Biochemist: The target is an HPt domain-containing protein from Cyclobacteriaceae.

Target sequence: MIQLYADLKQKILEIAEGDEDFYKELTQAIYNGLIELKEVYSQGANEKDDLKIQQIRHKVKPTLMMFEFQTLIDELQLGKEIIESVGFNHEFYAHLEKFNNSLEDAIANTKLLLE

Starting nanobody: EVQLVESGGGVVQPGGSLRLSCAASGFISSRDLMYWYRQAAGIERELIATIAHRGKANYVDSVKGRFTISRDNSENTMYLQMNSLRAEDTGLYYCARIGYRRNGYEYWGQGTLVTVSS

A model of the two together, with the target as the first chain:
């Protein structure tokens, strides 16, 4: 079984190109972005605020794409599709639970790299 | 303060080409991630391409092979070369950047309009 984030350190190192301080700054920025994504997305869901969810999705997508957080990208797309079709219904909150679990996994794996 | 100004938009025929520019001024870093979004009428904006400080680029599938993102750090400018343009490429194109050394703070331009019509 392949771990979802086994290559995350290498992806960050490739962007940092041997600059240890930049590697640490990138890793910290990824971590902070994932924390913000979790907090703002959950807040938007609780408030049924589609605009807040759109805004945080757009804010984080460039970073998620650069560091290849594909599971999170796919789940964000699913949440968008659910809201657009049926709104904040039971399907959306089931998605939210899975998304929060995926986010916690990404956050934990990124946090290990901050050491 | 960081300011981003897009230019190079205009009206072209299908199959034509345009080159967009994004000039940055203010307190910026060559290590910022830079990217382009576009927004067609009635559609949520779409991230189309990103570029890292040493030129590693990523594209969404809809523009791969037709668009090329590049950056010139000495001129603080990012470019988007758009070839083989289609009607569905019509929209307002925004440049943006993330300052990873500034805890991921994000800056946006005002947009430049691209219209592809015959």

Structural biologist: Every structure, and every verdict on whether binding rises, falls or holds, is computed rather than measured.

Biochemist: Numbering each chain sequentially, how does the nanobody mutant R31I/T50F/I51M fare?

Structural biologist: It is predicted to bind worse than the start, which remains our template. Binder R31 normally forms a salt bridge with target D19, while T50 rests against target P62 and M65, and I51 grazes target M66. The mutant cannot be placed reliably, so contacts cannot explain the loss.

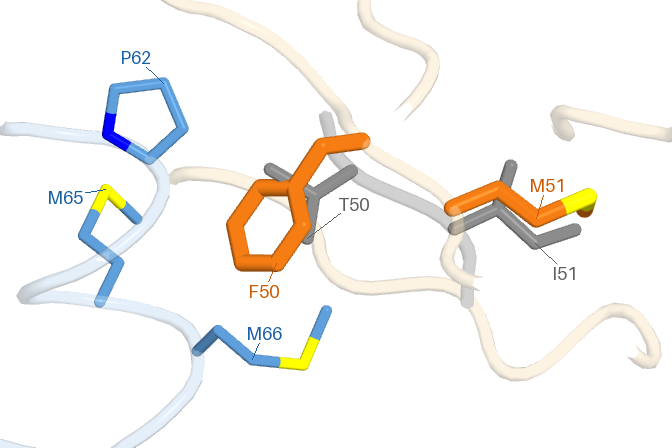
T50F/I51M beside target P62, M65 and M66, with old side chains gray, new ones orange and target residues blue. In every panel, a dashed line is a polar contact in that particular model; the text follows the consensus of the predictions, so the two can differ.

Biochemist: What about R101K in CDR3?

Structural biologist: Predicted binding is essentially unchanged. Arginine makes a salt bridge with target E25, which lysine only brushes, so that pairing seems dispensable. The template keeps arginine.

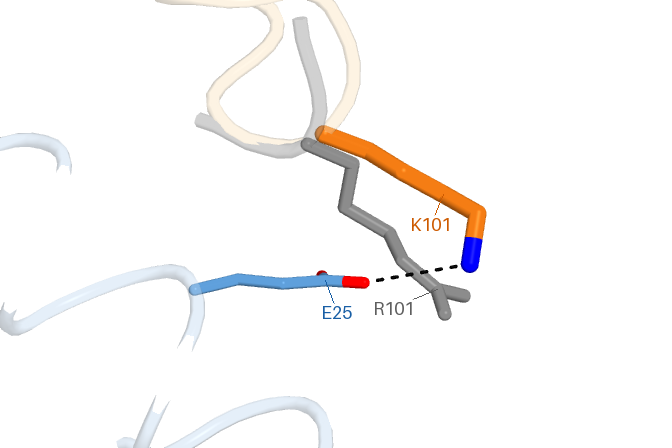
R101K beside target E25.

Biochemist: And Y35M in CDR1?

Structural biologist: That is a large predicted loss. Tyrosine lies against target P62, and methionine yields no dependable model of the complex. Aromatic rings stack well on proline, which may be what a flexible chain cannot replace.

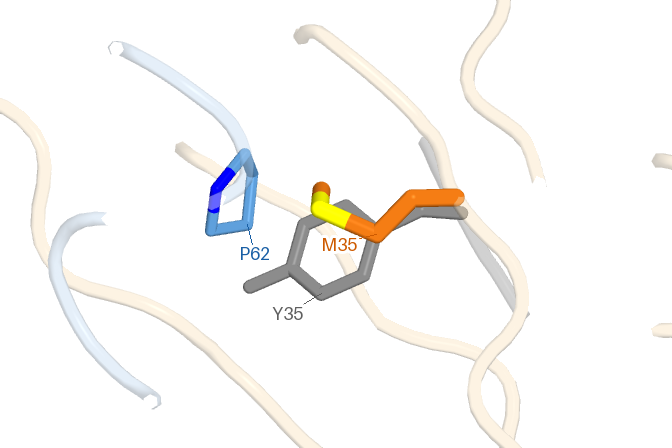
Y35M beside target P62.

Biochemist: What does N58F do in CDR2?

Structural biologist: It is predicted to boost binding and becomes the template. Asparagine meets only target M65, whereas phenylalanine also reaches M66 and E68. The ring probably helps by covering both nonpolar methionines. Binder K56 also gains a salt bridge to target E14, although binder T50 loses touch with target M65.

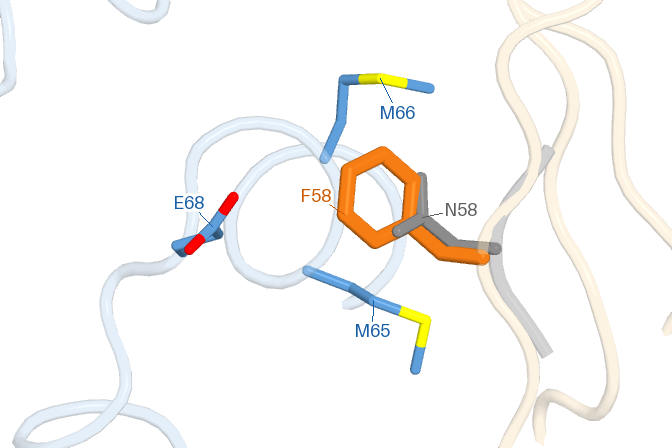
N58F beside target M65, M66 and E68.

Biochemist: How about Y100W in CDR3?

Structural biologist: It is inferior by the score. Tryptophan retains target L26 and A29 and adds F22, but gives up tyrosine's hydrogen bond to target T63. Binder Y37 also stops leaning on target H58. In this template, the larger ring apparently fails to repay those losses.

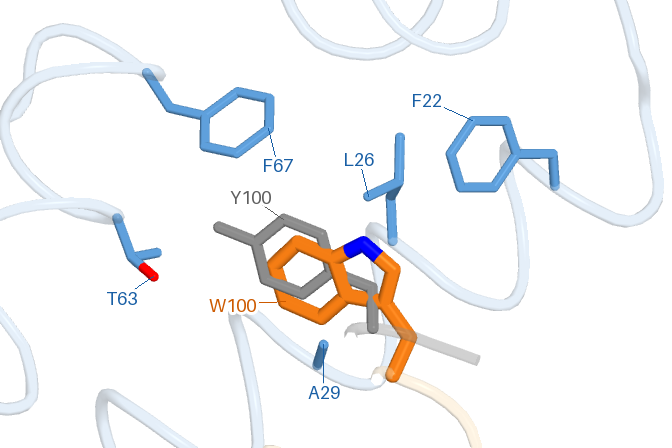
Y100W among target F22, L26, A29, T63 and F67.

Biochemist: And E106D, in the same loop?

Structural biologist: It is predicted to diminish binding sharply. Glutamate lies along target K59, and the aspartate mutant has no trustworthy placement. Since the charge is preserved, the shorter reach may be the problem.

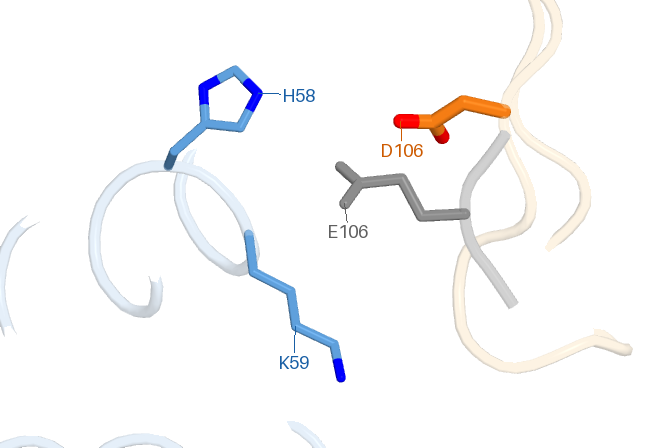
E106D beside target H58 and K59.

Biochemist: What happens with R31W in CDR1?

Structural biologist: It is predicted to bind worse. Tryptophan keeps target F22 and adds E25, but cannot form the salt bridge to target D19. Binder Y37, H53 and E106 lose contacts too, so the cost may combine lost charge with a wider disturbance.

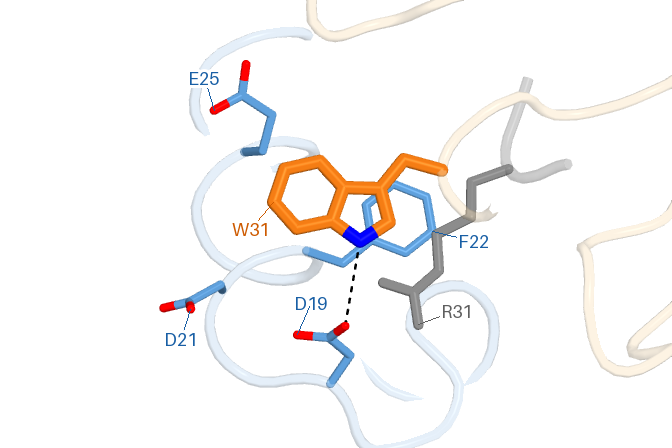
R31W near target D19, F22 and E25.

Biochemist: And R54I in CDR2?

Structural biologist: That brings a large predicted gain, and it becomes the template. Arginine pairs with target E17; isoleucine gives up that salt bridge but nestles against target E14, I15 and E17. Neighboring binder H53 now touches target I15 and hydrogen-bonds to its backbone, while binder A52 loses contact with it. A snug fit here seems worth more than the charge pair.

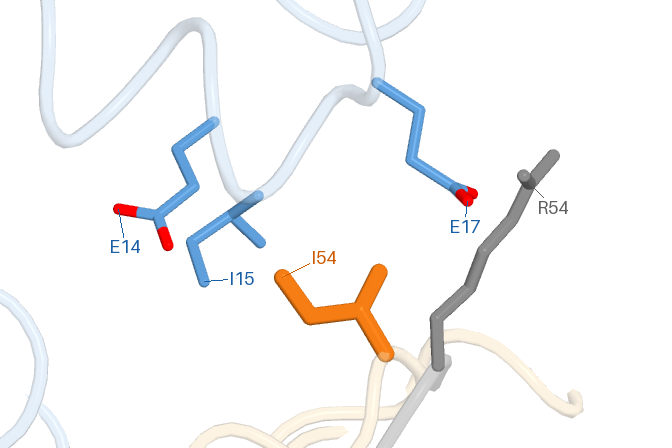
R54I beside target E14, I15 and E17.

Biochemist: How does I28V/Y100W/E106Q compare?

Structural biologist: It is superior by the score, and all three substitutions enter the template. Tryptophan keeps target F22, L26 and A29 and extends to E25, T63 and F67. Glutamine holds target K59 as glutamate does, and binder position 28 makes no lasting contact either way.

Unlike the earlier Y100W comparison, this one starts from a tyrosine with no hydrogen bond to target T63 to surrender. That may explain the difference, but no single substitution can be credited.

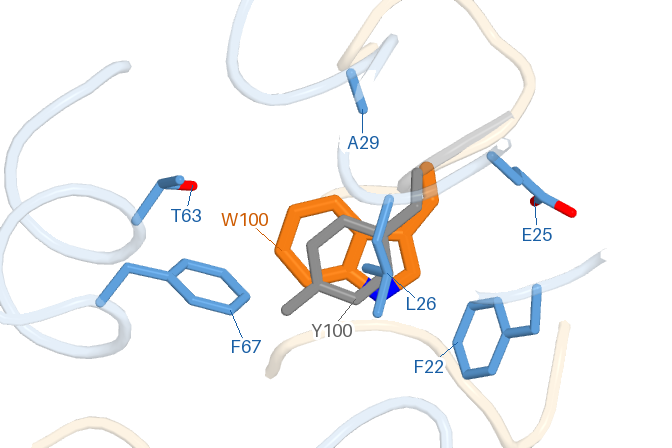
Y100W among target F22, E25, L26, A29, T63 and F67.

Biochemist: What about L33G/I54V/I98G?

Structural biologist: It is predicted to bind far worse. In CDR1, leucine covers target P62 and M66, while glycine just skims M66. Valine retains target E17 but loses E14 and I15. In CDR3, G98 drops already faint contacts, and W100 trades target A29 and T63 for M66. Stripping out nonpolar bulk probably loosens the fit, though the blame cannot be divided.

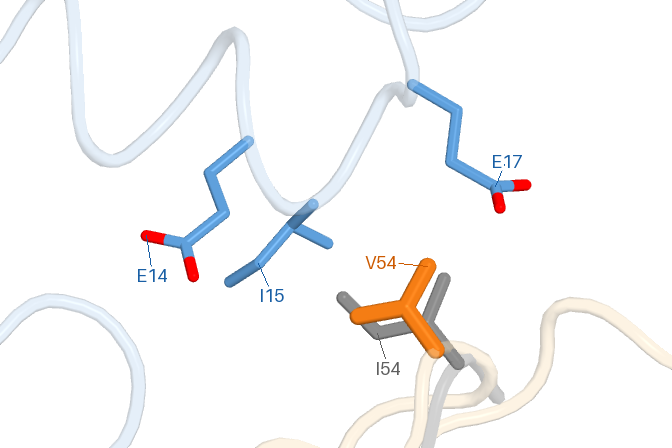
I54V beside target E14, I15 and E17.

Biochemist: And R31K/F58R/I98L?

Structural biologist: It is about level by the score, so the template stays. Lysine keeps target F22 but loses the bridge to D19. Binder R58 preserves phenylalanine's contacts, adding a hydrogen bond to target M66's backbone and a salt bridge to target E68, as binder K56 loses its own bridge there. Leucine, like isoleucine, hardly engages the target. Gains and losses may cancel.

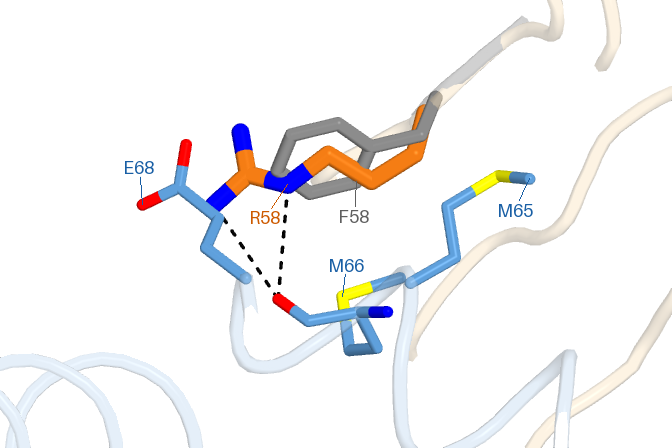
F58R beside target M65, M66 and E68.

Biochemist: What comes of T50M/W100G/R101N?

Structural biologist: A large predicted loss. Methionine extends from target M65 to P62 and M66, but glycine abandons tryptophan's broad patch, merely grazing target A29 and N32, and asparagine scarcely reaches target E25. The nanobody shifts, and its H53 loses hydrogen bonds to target I15 and E17. Removing the large ring is a plausible cause, though it is not isolated.

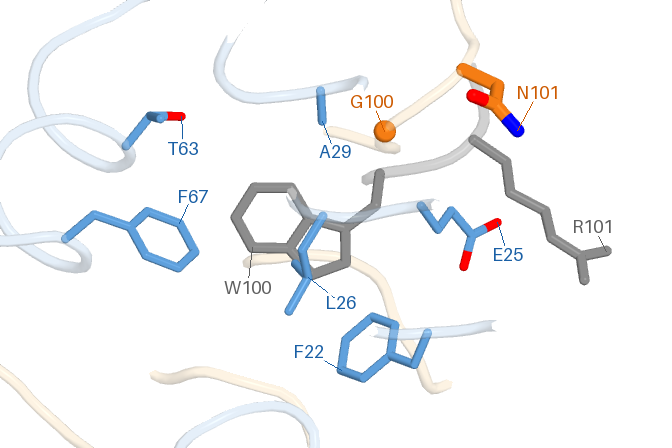
W100G/R101N near target F22, E25, L26, A29, T63 and F67.

Biochemist: And I98G by itself?

Structural biologist: Predicted binding holds steady, and the template is retained. Isoleucine only skims target K59 and T63. Losing that, along with binder R45's backbone hydrogen bond to target H58, appears to cost little. This points to L33G, I54V or both in the earlier triple mutant.

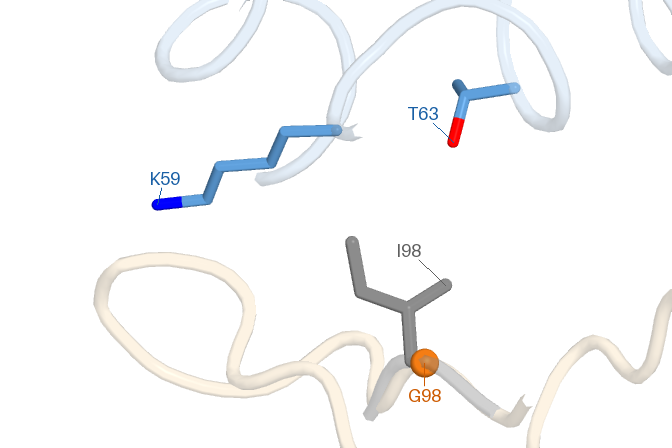
I98G near target K59 and T63.

Biochemist: How does F58W fare?

Structural biologist: It is predicted to diminish binding. Tryptophan keeps target M65 but misses M66 and E68, and binder K56 no longer lies against target E14. Other contacts rearrange, including a new hydrogen bond from binder Q106 to target K59's backbone. The bigger ring apparently fits this patch less well.

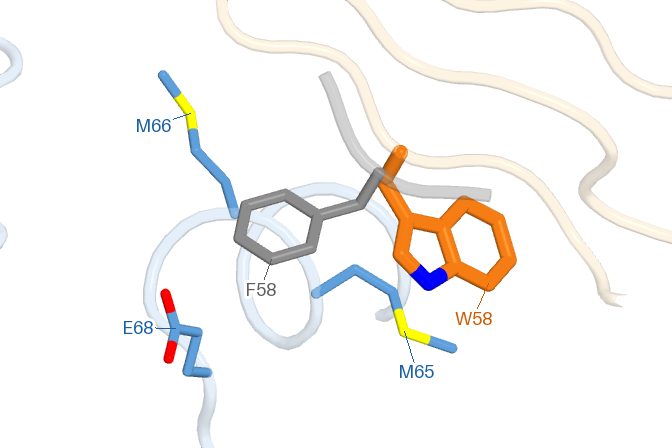
F58W beside target M65, M66 and E68.

Biochemist: What about G104E in CDR3?

Structural biologist: There is no appreciable predicted change, so glycine stays. It sits at the fringe of target K59, and glutamate finds no steady partner. An opposite charge nearby does not guarantee a salt bridge.

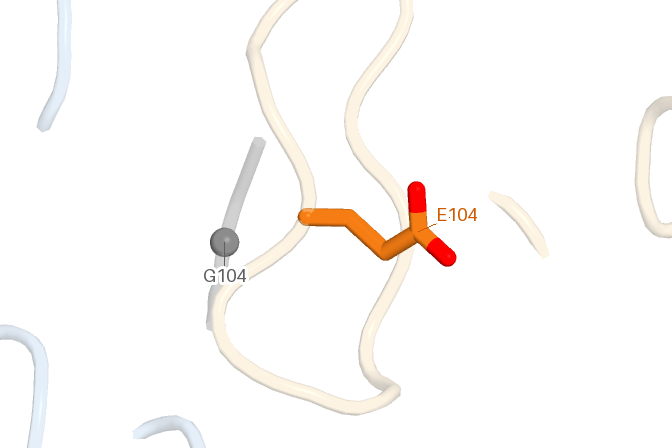
G104E, with no target residue close enough to draw.

Biochemist: And L33W/F58Y/Q106D?

Structural biologist: It is far inferior by the score. Tryptophan keeps target M66 and reaches I15 and F67, but leaves P62. Tyrosine retains only target M65, and aspartate loses target K59. Binder H53 and K56 also shed contacts. The aspartate echoes E106D, again suggesting insufficient reach, but all three may contribute.

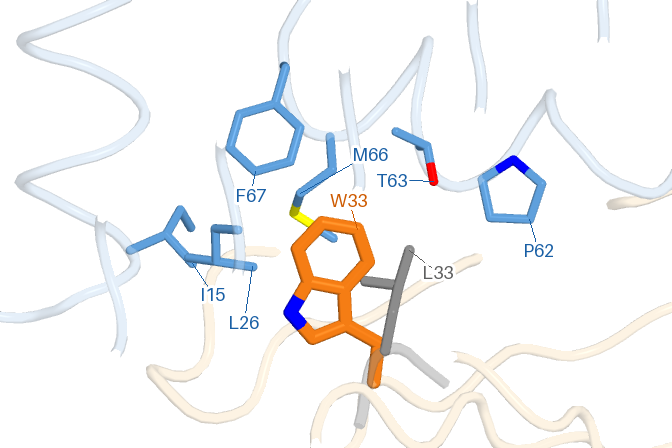
L33W among target I15, P62, M66 and F67.

Biochemist: What does R31Y/F58L/R101P do?

Structural biologist: It is predicted to bind worse. Tyrosine touches target F22 without bridging to D19, and leucine covers target M65 and M66 but misses E68. Proline keeps target E25 and adds F22, while binder W100 loses target E25 and A29. Proline might constrain CDR3, but its effect cannot be separated from the others.

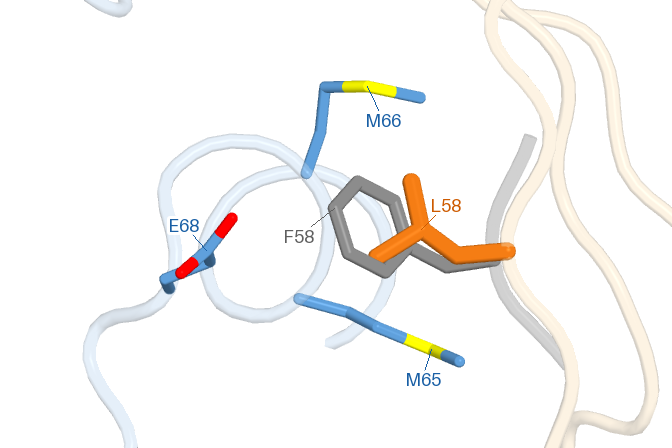
F58L beside target M65, M66 and E68.

Biochemist: Which design ranks highest overall?

Structural biologist: The template carrying I28V/R54I/N58F/Y100W/E106Q. It is predicted to bind far better than the start, and its interface is modelled with confidence.

Its sequence: EVQLVESGGGVVQPGGSLRLSCAASGFVSSRDLMYWYRQAAGIERELIATIAHIGKAFYVDSVKGRFTISRDNSENTMYLQMNSLRAEDTGLYYCARIGWRRNGYQYWGQGTLVTVSS

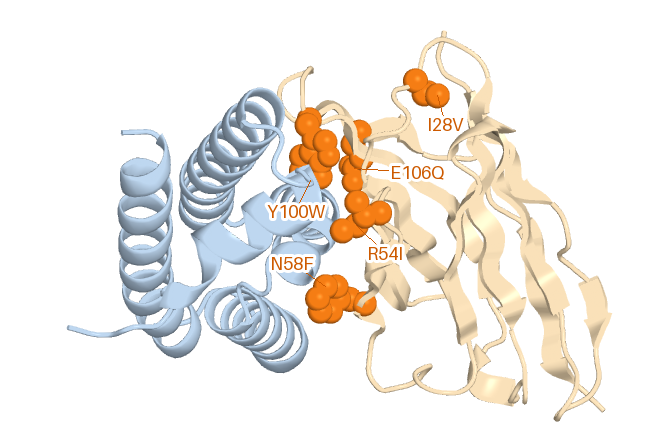
The final complex, with the target pale blue, the binder pale orange and side chains differing from the start as orange spheres.

Biochemist: So what does this target want from a binder?

Structural biologist: The predictions favor well-fitted nonpolar side chains. The clearest cases are binder I54 against target E14, I15 and E17, and binder F58 across target M65, M66 and E68, where arginine is also tolerated in one combination. They favor an aromatic Y35 and probably L33 over target P62. Binder position 100 suits a large ring facing target F22, L26 and A29, with tryptophan's merit depending on context.

Among polar residues, they favor binder R31 beside target D19, and glutamine or glutamate at 106 to reach target K59. Framework Y37, E44, R45 and L47 line the target helix around H58 and P62, though no mutant tests them. Binder positions 98, 101 and 104 each tolerate a single substitution.

The predictions discourage methionine at 35, aspartate at 106, tryptophan at 31 or 58, and combinations that cut 33 or 100 down to glycine.